The surface this binder covers is made mostly of loops, bordered by short stretches of helix and strand. It belongs to a *Burkholderia pseudomallei* protein of the inhibitor of vertebrate lysozyme family. All structures and outcomes here are computed, so real binding may differ.

The target sequence is: MIRSFFPSSIRRAALAATIAGIAGAAVAADEPAPTFSEAIAQSAHRAEWKRMISSEKRVPGWLKSDNRVSSPYRREQVEGASYLVGWMCKPHDCAANQFYGVIDEDSHRMWGMLVTLPQTPGAYDAPSKYASFRWFGKPDERMKTYLQDQLKQDPNWK

The starting binder, 64 residues forming two helices, is: SEAEKQLESLIDYFAELVQKAVEALRNPSKDGSASLSAIFFEIRKLRRALEEYYRARQERRRQQ

Modelled complex:
Amino acid sequence: MIRSFFPSSIRRAALAATIAGIAGAAVAADEPAPTFSEAIAQSAHRAEWKRMISSEKRVPGWLKSDNRVSSPYRREQVEGASYLVGWMCKPHDCAANQFYGVIDEDSHRMWGMLVTLPQTPGAYDAPSKYASFRWFGKPDERMKTYLQDQLKQDPNWK
Amino acid sequence: SEAEKQLESLIDYFAELVQKAVEALRNPSKDGSASLSAIFFEIRKLRRALEEYYRARQERRRQQ
Repeated sequence: MIRSFFPSSIRRAALAATIAGIAGAAVAADEPAPTFSEAIAQSAHRAEWKRMISSEKRVPGWLKSDNRVSSPYRREQVEGASYLVGWMCKPHDCAANQFYGVIDEDSHRMWGMLVTLPQTPGAYDAPSKYASFRWFGKPDERMKTYLQDQLKQDPNWK
Repeated sequence: SEAEKQLESLIDYFAELVQKAVEALRNPSKDGSASLSAIFFEIRKLRRALEEYYRARQERRRQQ
């Protein structure tokens, strides 16, 4: 990765610079924010999503489906580069089947972390002890740390 | 919009999870206790999703 994503030291992207600049923003402000699933489906990103998914074996069907639960995405600025960040999960089984993702808006390259919990009684009380992680897009160590930090910010993750 | 579909789906699923929690509380068992833990984890994930949509909307309004 030409532009490594810094771990943890750049967490204040929501500083709300309040620089109004986009005519579309006025219309969009009254609607719910766009989803991470939509970002993947944009014409600029769709081919890279499909390539990343097809390069992996045994990808769960929910992740390939159009019918995913999705967060909104947020934009992060790191060393002058712009990234879209969000998460998706399996409908009706979200806690045990999560995907955290990052899209580089300039290169359209993507990375992700699939998080799976077993159906073991203790797993939901101590998910960090039971979780399995699967990396998509060959993230480097800084990107792996960033993706894990997104998961760990969830108060459910103990 | 896709976000509206997401919010509608989250609300519908939230209602389903509440019903499951009530059923689990009415029928306490060894399996019921584990089921409640999973149900509450799901509820908290859905609540977090709704909060993220709310915060994102407020942020966009401030940029107007």

Helix 1 lies along target Pro32, Ser70 and His92, while helix 2 runs from target Tyr124 past Cys94 and Trp87 to Pro72. Each step makes replacements in the best binder so far, called the parent sequence.

## Step 1: Leu7

If leucine 7 is changed to glutamine, does the binder lose grip? Yes, its grip is predicted to loosen. Both side chains touch target Pro32, but a polar amide probably suits the nonpolar proline ring less well. New contacts from binder Leu10 and Tyr13 to target Val69 do not compensate.

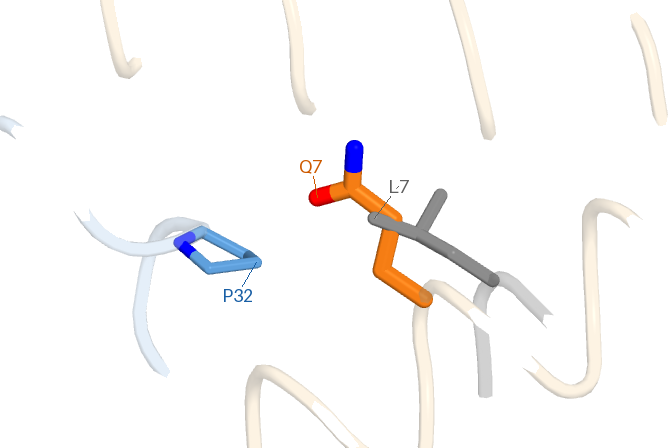
Leucine 7 to glutamine beside target Pro32, with the old side chain gray, the new one orange and target residues blue. These views use one predicted model apiece and draw its polar contacts as dashes; the text goes by what most predictions agree on, which may be fewer bonds.

## Step 2: Gln6 and Val18

Assume glutamine 6 to glutamate and valine 18 to glutamate are introduced. Is binding predicted to drop? Yes, sharply, and the binder can no longer be placed reliably. In the parent sequence, Gln6 hydrogen-bonds to the backbone of target Arg68 and Ser70, while Val18 has no steady contact. Glutamate lacks glutamine's hydrogen-bond donor, but neither replacement can be blamed individually.

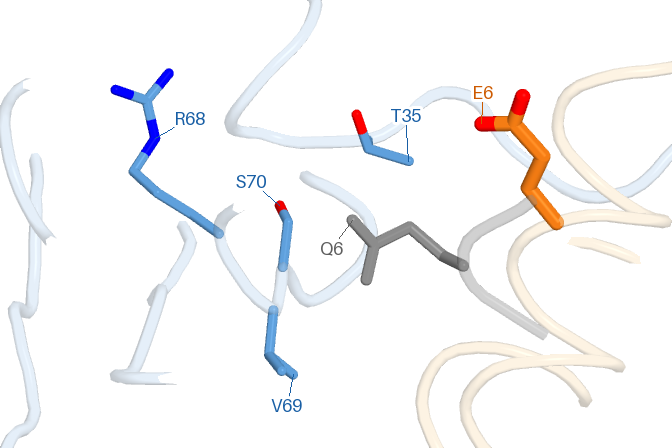
Glutamine 6 to glutamate, laid onto the earlier pose, with target Thr35, Arg68, Val69 and Ser70.

## Step 3: Lys45 and Arg47

Do lysine 45 to isoleucine and arginine 47 to lysine leave binding intact? Yes, and they are predicted to improve it. Lys45 lies against target Trp87 and Cys94, hydrogen-bonds to Gln98 and Tyr100, and forms a salt bridge with Asp154. Ile45 gives up those polar bonds and nestles against Trp87, Cys94 and Ala95, while binder Arg48 takes up a bond to Tyr100.

A hydrophobic side chain plausibly fits here without the cost of stripping water from a charge. Position 47 has no steady contact either way, though its share is not isolated. Both replacements enter the parent sequence.

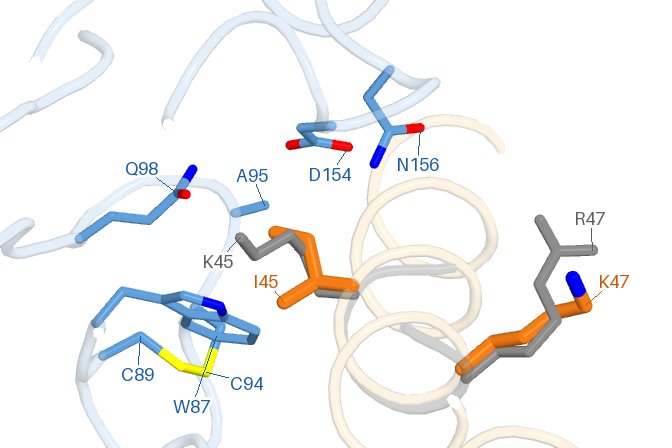
Lysine 45 to isoleucine and arginine 47 to lysine, with the old binder laid onto the new pose near target Trp87, Cys94, Ala95 and Asp154.

## Step 4: Leu10 and Ile11

With leucine 10 to tryptophan and isoleucine 11 to leucine, does binding go down? Yes, the predicted drop is large. Leu10 only grazes target Val69, whereas Trp10 reaches Val69, Trp87 and Cys94. Position 11 stays off the interface. Binder Glu42 and Arg60 lose hydrogen bonds to the target backbone, suggesting that the bulky ring may disturb the fit.

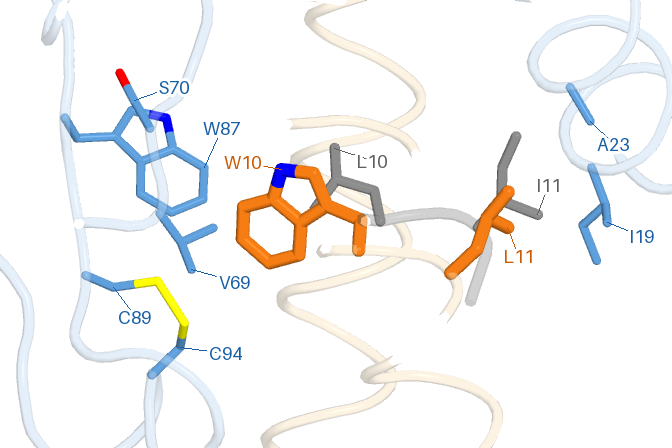
Leucine 10 to tryptophan and isoleucine 11 to leucine, with target Val69, Trp87 and Cys94.

## Step 5: Asp12 and Arg57

Would aspartate 12 to arginine and arginine 57 to glutamine loosen the grip? No, it is expected to stay about the same. Position 12 has no steady contact. Arg57 brushes target Asp30, whereas Gln57 hydrogen-bonds to the backbone of Ala29 and Glu31. Binder Arg60 meanwhile loses its bonds to Glu31 and Pro32, so the exchange may cancel out. The parent sequence is unchanged.

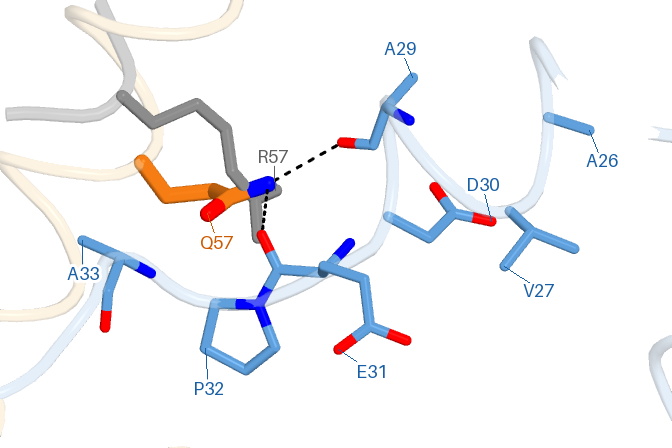
Arginine 57 to glutamine, with target Ala29, Asp30 and Glu31.

## Step 6: Glu42 and Tyr53

Suppose glutamate 42 to arginine is paired with tyrosine 53 to tryptophan. Is binding predicted to fall? Yes, steeply, leaving no dependable pose. Glu42 hydrogen-bonds to the backbone of target Asp93, Cys94 and Ala95, and Tyr53 rests against Thr35, Ser71 and Pro72. Both sites receive larger side chains, and either could be responsible.

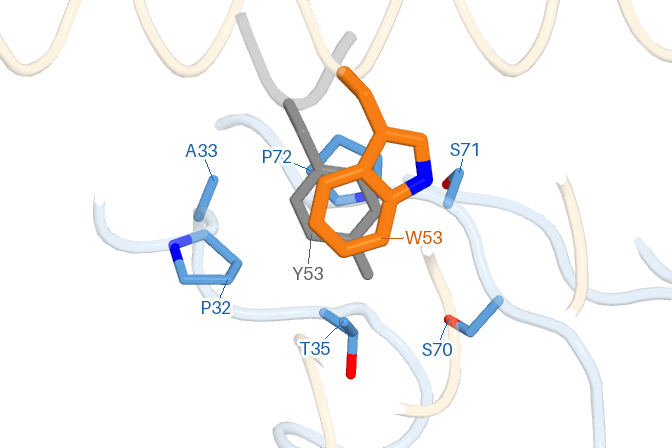
Tyrosine 53 to tryptophan, with target Thr35, Ser70, Ser71 and Pro72.

## Step 7: Ala38

Does alanine 38 to valine preserve binding? Yes, and predicted binding improves. Both residues touch target Tyr124, and valine may cover more of its ring in this setting. Binder Arg48 also gains contact with target Pro155, and binder Arg57 bonds to the Asp30 backbone, so the benefit need not be local. Val38 joins the parent sequence.

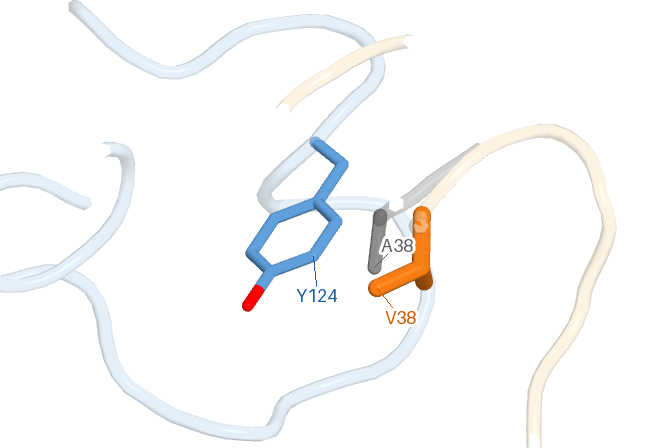
Alanine 38 to valine beside target Tyr124.

## Step 8: Ala3 and Leu7

If we introduce alanine 3 to lysine and leucine 7 to arginine, does binding go down? Yes, it drops in the prediction. Lys3 keeps alanine's contact with target Pro32 and adds Glu38, but Arg7 hardly reaches the proline that leucine covers. Binder Glu4 also leaves Pro32. Together with step 1, this suggests that position 7 prefers a hydrophobic side chain.

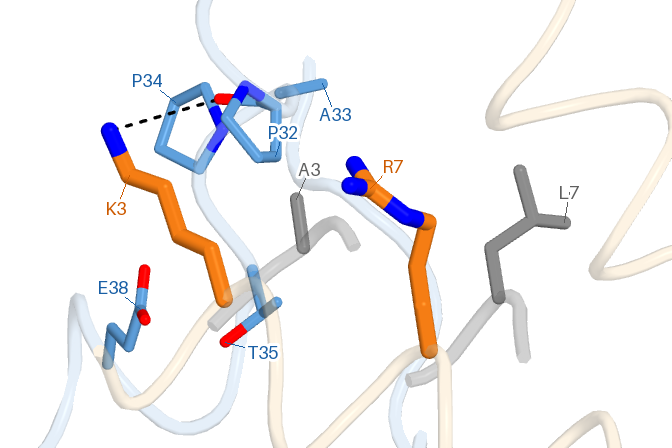
Alanine 3 to lysine and leucine 7 to arginine, with target Pro32 and Glu38.

## Step 9: Ile45 and Arg48

Would a variant with isoleucine 45 to valine and arginine 48 to methionine lose grip? Yes, the modelled grip loosens. Val45 still meets target Trp87, Cys94 and Ala95 but no longer reaches Asp154. Met48 stays against Trp87 and Asp154, yet loses arginine's hydrogen bonds to Tyr100 and the Gln150 backbone, along with its contacts with Gln153 and Pro155. Shorter reach at either position could explain the decline.

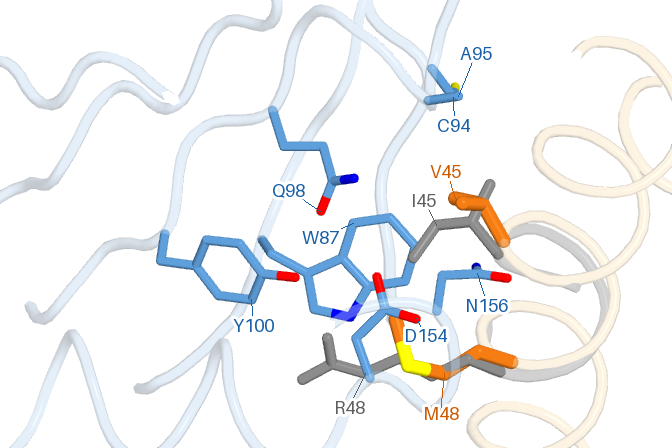
Isoleucine 45 to valine and arginine 48 to methionine, with target Trp87, Cys94, Tyr100 and Asp154.

## Step 10: Glu42

Assume glutamate 42 to lysine is introduced alone. Is binding predicted to drop? Yes, drastically, with no trustworthy placement of the binder. Glu42 sits near the like charge of target Asp93, so a positive residue might seem attractive. However, its carboxylate can accept hydrogen bonds from the backbone of the Asp93 to Ala95 stretch, which neither lysine nor the arginine of step 6 can do. Those bonds probably outweigh the repulsion.

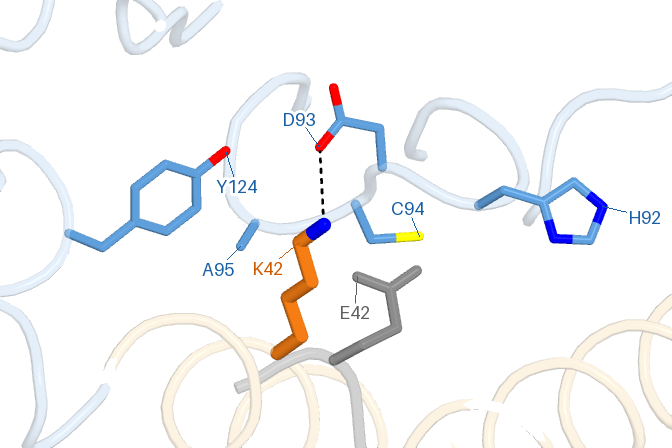
Glutamate 42 to lysine, with target Asp93, Cys94 and Ala95.

## Step 11: Leu10 and Tyr13

Do leucine 10 to valine and tyrosine 13 to phenylalanine leave binding intact? No, they are predicted to impair it. Val10 retains little of leucine's contact with target Val69. Phe13 still lies against target His92 but lacks the hydroxyl that bonds to its backbone. Binder Glu42 also loses its bond to Asp93, and the effects cannot be separated.

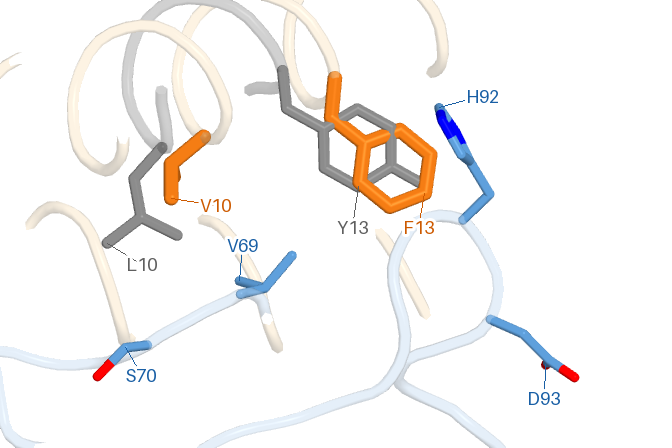
Tyrosine 13 to phenylalanine and leucine 10 to valine, with target Val69, His92 and Asp93.

## Step 12: Glu52

With glutamate 52 to proline, does binding go down? Yes, it is computed to fall a long way. Glu52 lies against target Pro72 and Trp87 and hydrogen-bonds to the latter, while proline keeps only Pro72. Proline also lacks the backbone NH that a helix needs, so it may bend helix 2. Binder Ala3 and Glu4 lose target Pro32, consistent with a wider shift.

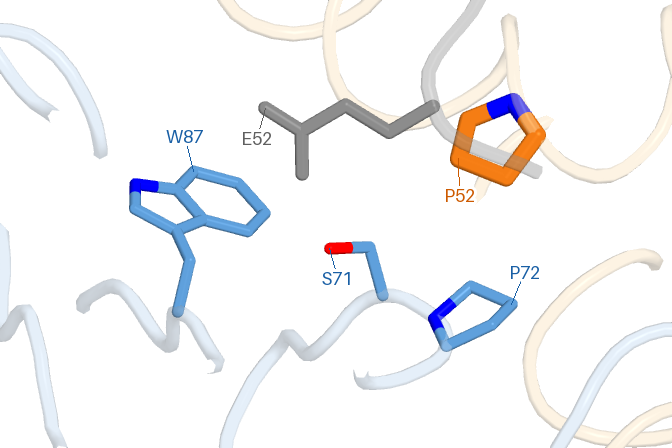
Glutamate 52 to proline, with target Ser71, Pro72 and Trp87.

## Step 13: Phe14 and Phe41

If phenylalanine 14 to tyrosine and phenylalanine 41 to alanine are made, does the binder lose grip? No, its grip is predicted to tighten. Position 14 has no steady contact before or after. Phe41 touches target Ala95, Leu117, Tyr124, Pro127 and Asn156, while Ala41 keeps only Tyr124 and the backbone hydrogen bond to Asn156. Binder Arg48 also loses its bonds to target Tyr100 and Gln150.

The contacts do not explain the gain. Removing the ring might relieve crowding, or Tyr14 might help the binder's own fold. Both enter the parent sequence.

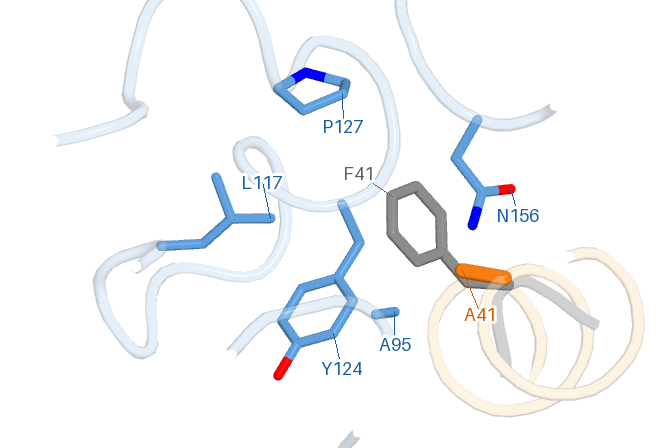
Phenylalanine 41 to alanine, with target Ala95, Leu117, Tyr124, Pro127 and Asn156.

## Step 14: Glu4

Suppose glutamate 4 to proline is introduced. Is binding predicted to drop? No, it stays roughly level. Pro4 keeps the contact with target Pro32 and removes a like charge near Glu31, while binder Ser1 gains a hydrogen bond to target Glu38. Proline is generally easier to accommodate in a helix's first turn than in its middle. The parent sequence keeps Glu4.

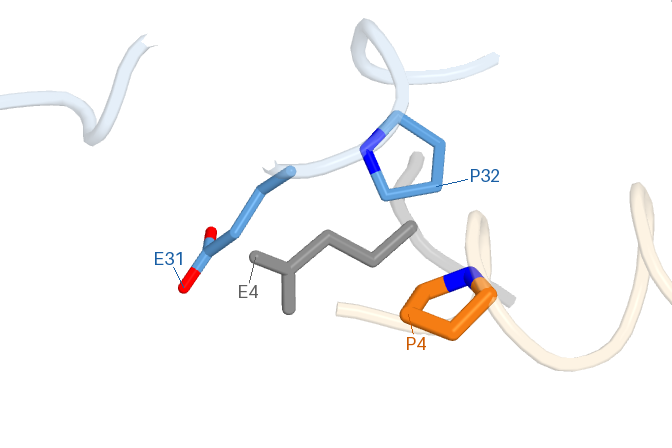
Glutamate 4 to proline, with target Glu31 and Pro32.

## Step 15: Ala56

Does alanine 56 to arginine leave binding intact? Yes, predicted binding is essentially untouched. Alanine skims target Ala33, whereas arginine lies along Ala33 and Pro72 and hydrogen-bonds to the Tyr73 backbone. Immobilizing a long, flexible side chain may offset these gains. Ala56 stays.

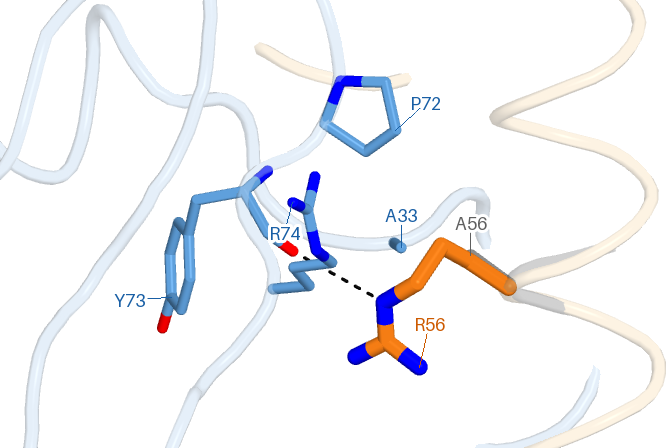
Alanine 56 to arginine, with target Ala33, Pro72 and Tyr73.

## Step 16: Val38 and Tyr53

If we introduce valine 38 to alanine and tyrosine 53 to phenylalanine, does binding go down? No, it is expected to hold steady. Ala38 still touches target Tyr124. Phe53 loses the hydrogen bond to the target Ser70 backbone but keeps Thr35, Ser71 and Pro72 and adds Pro32. Valine's earlier advantage may depend on its neighbors, or Phe53 may offset its loss. Neither replacement is kept.

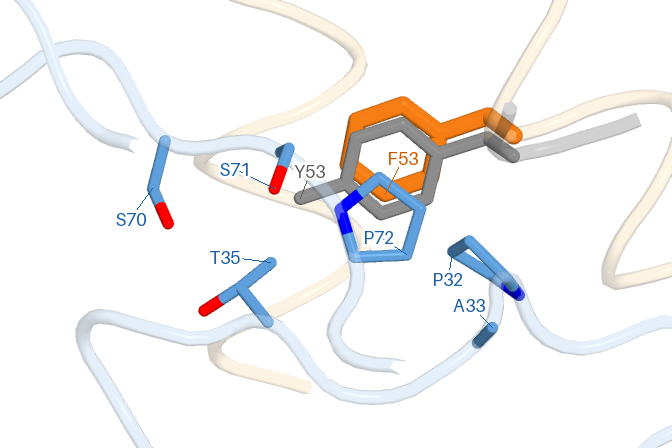
Tyrosine 53 to phenylalanine, with target Pro32, Thr35, Ser70 and Pro72.

## Step 17: Gln6 and Tyr53

Would glutamine 6 to glutamate with tyrosine 53 to phenylalanine loosen the grip? No, the modelled grip is about the same. Glu6 trades the backbone bonds to target Arg68 and Ser70 for a hydrogen bond to Thr35, despite the nearby negative charge of Glu38. Phe53 behaves as before. Gln6 therefore looks replaceable in this setting, although the parent sequence retains it.

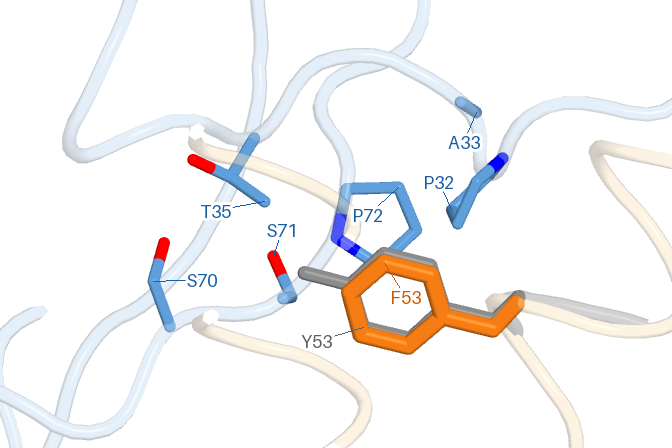
Tyrosine 53 to phenylalanine in the Glu6 variant, with target Thr35, Ser70 and Pro72.

## Step 18: Val18 and Tyr53

Assume valine 18 to glutamate accompanies tyrosine 53 to phenylalanine. Is binding predicted to drop? No, it remains about level, and the parent sequence stands. Position 18 stays off the interface, Phe53 repeats its contacts, and binder Arg48 regains bonds to target Tyr100 and Gln150. Each replacement from step 2 is thus tolerated alongside Phe53, so that loss may reflect their combination or the earlier parent sequence.

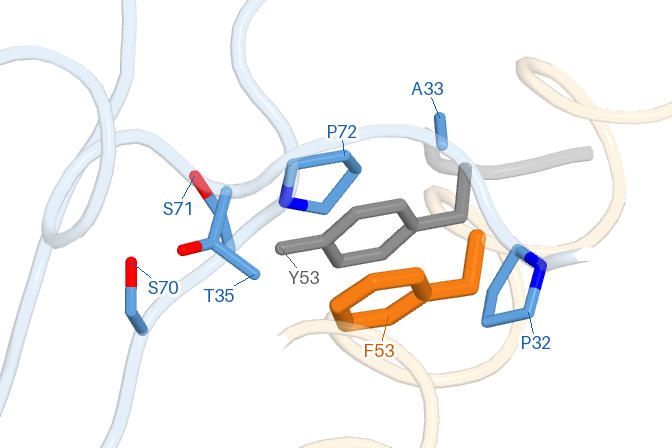
Tyrosine 53 to phenylalanine in the Glu18 variant, with target Pro32, Ser71 and Pro72.

## The resulting binder

The best design comes from step 13 and carries Tyr14, Val38, Ala41, Ile45 and Lys47. It is predicted to bind far better than the start, with a confidently modelled interface.

Its sequence is: SEAEKQLESLIDYYAELVQKAVEALRNPSKDGSASLSVIFAEIRILKRALEEYYRARQERRRQQ

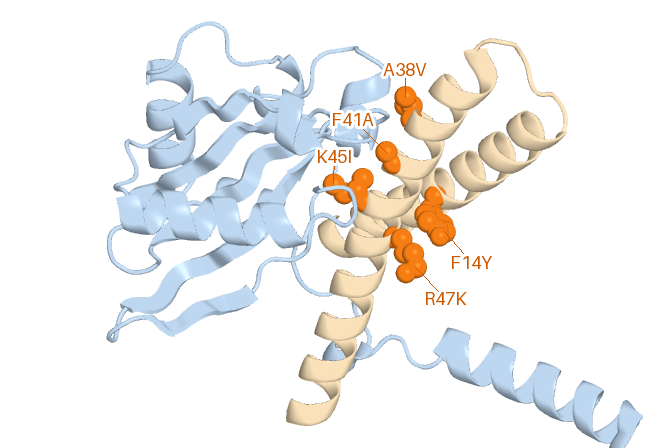
The whole final complex, with the target pale blue, the binder pale orange and side chains that differ from the start as orange spheres.

## What this target wants

The predictions favor an interface centered on helix 2. Binder Glu42 supplies a carboxylate to the backbone of target Asp93 to Ala95, and Ile45 offers a hydrophobic surface to Trp87 and Cys94. Arg48 and Glu52 also meet Trp87, and an aromatic ring at 53, tyrosine or phenylalanine, covers Thr35 and Pro72. Small nonpolar residues at 38 and 41 suffice against target Tyr124.

On helix 1, the predictions favor leucine at 7 against target Pro32 and, less certainly, leucine at 10 near Val69 and tyrosine at 13 against His92. Positions 4, 12, 56 and 57 tolerate the replacements tried.

They disfavor a positive charge at 42, a polar residue at 7, proline in the middle of helix 2 and probably tryptophan at 10. Extra contacts alone do not ensure stronger predicted binding.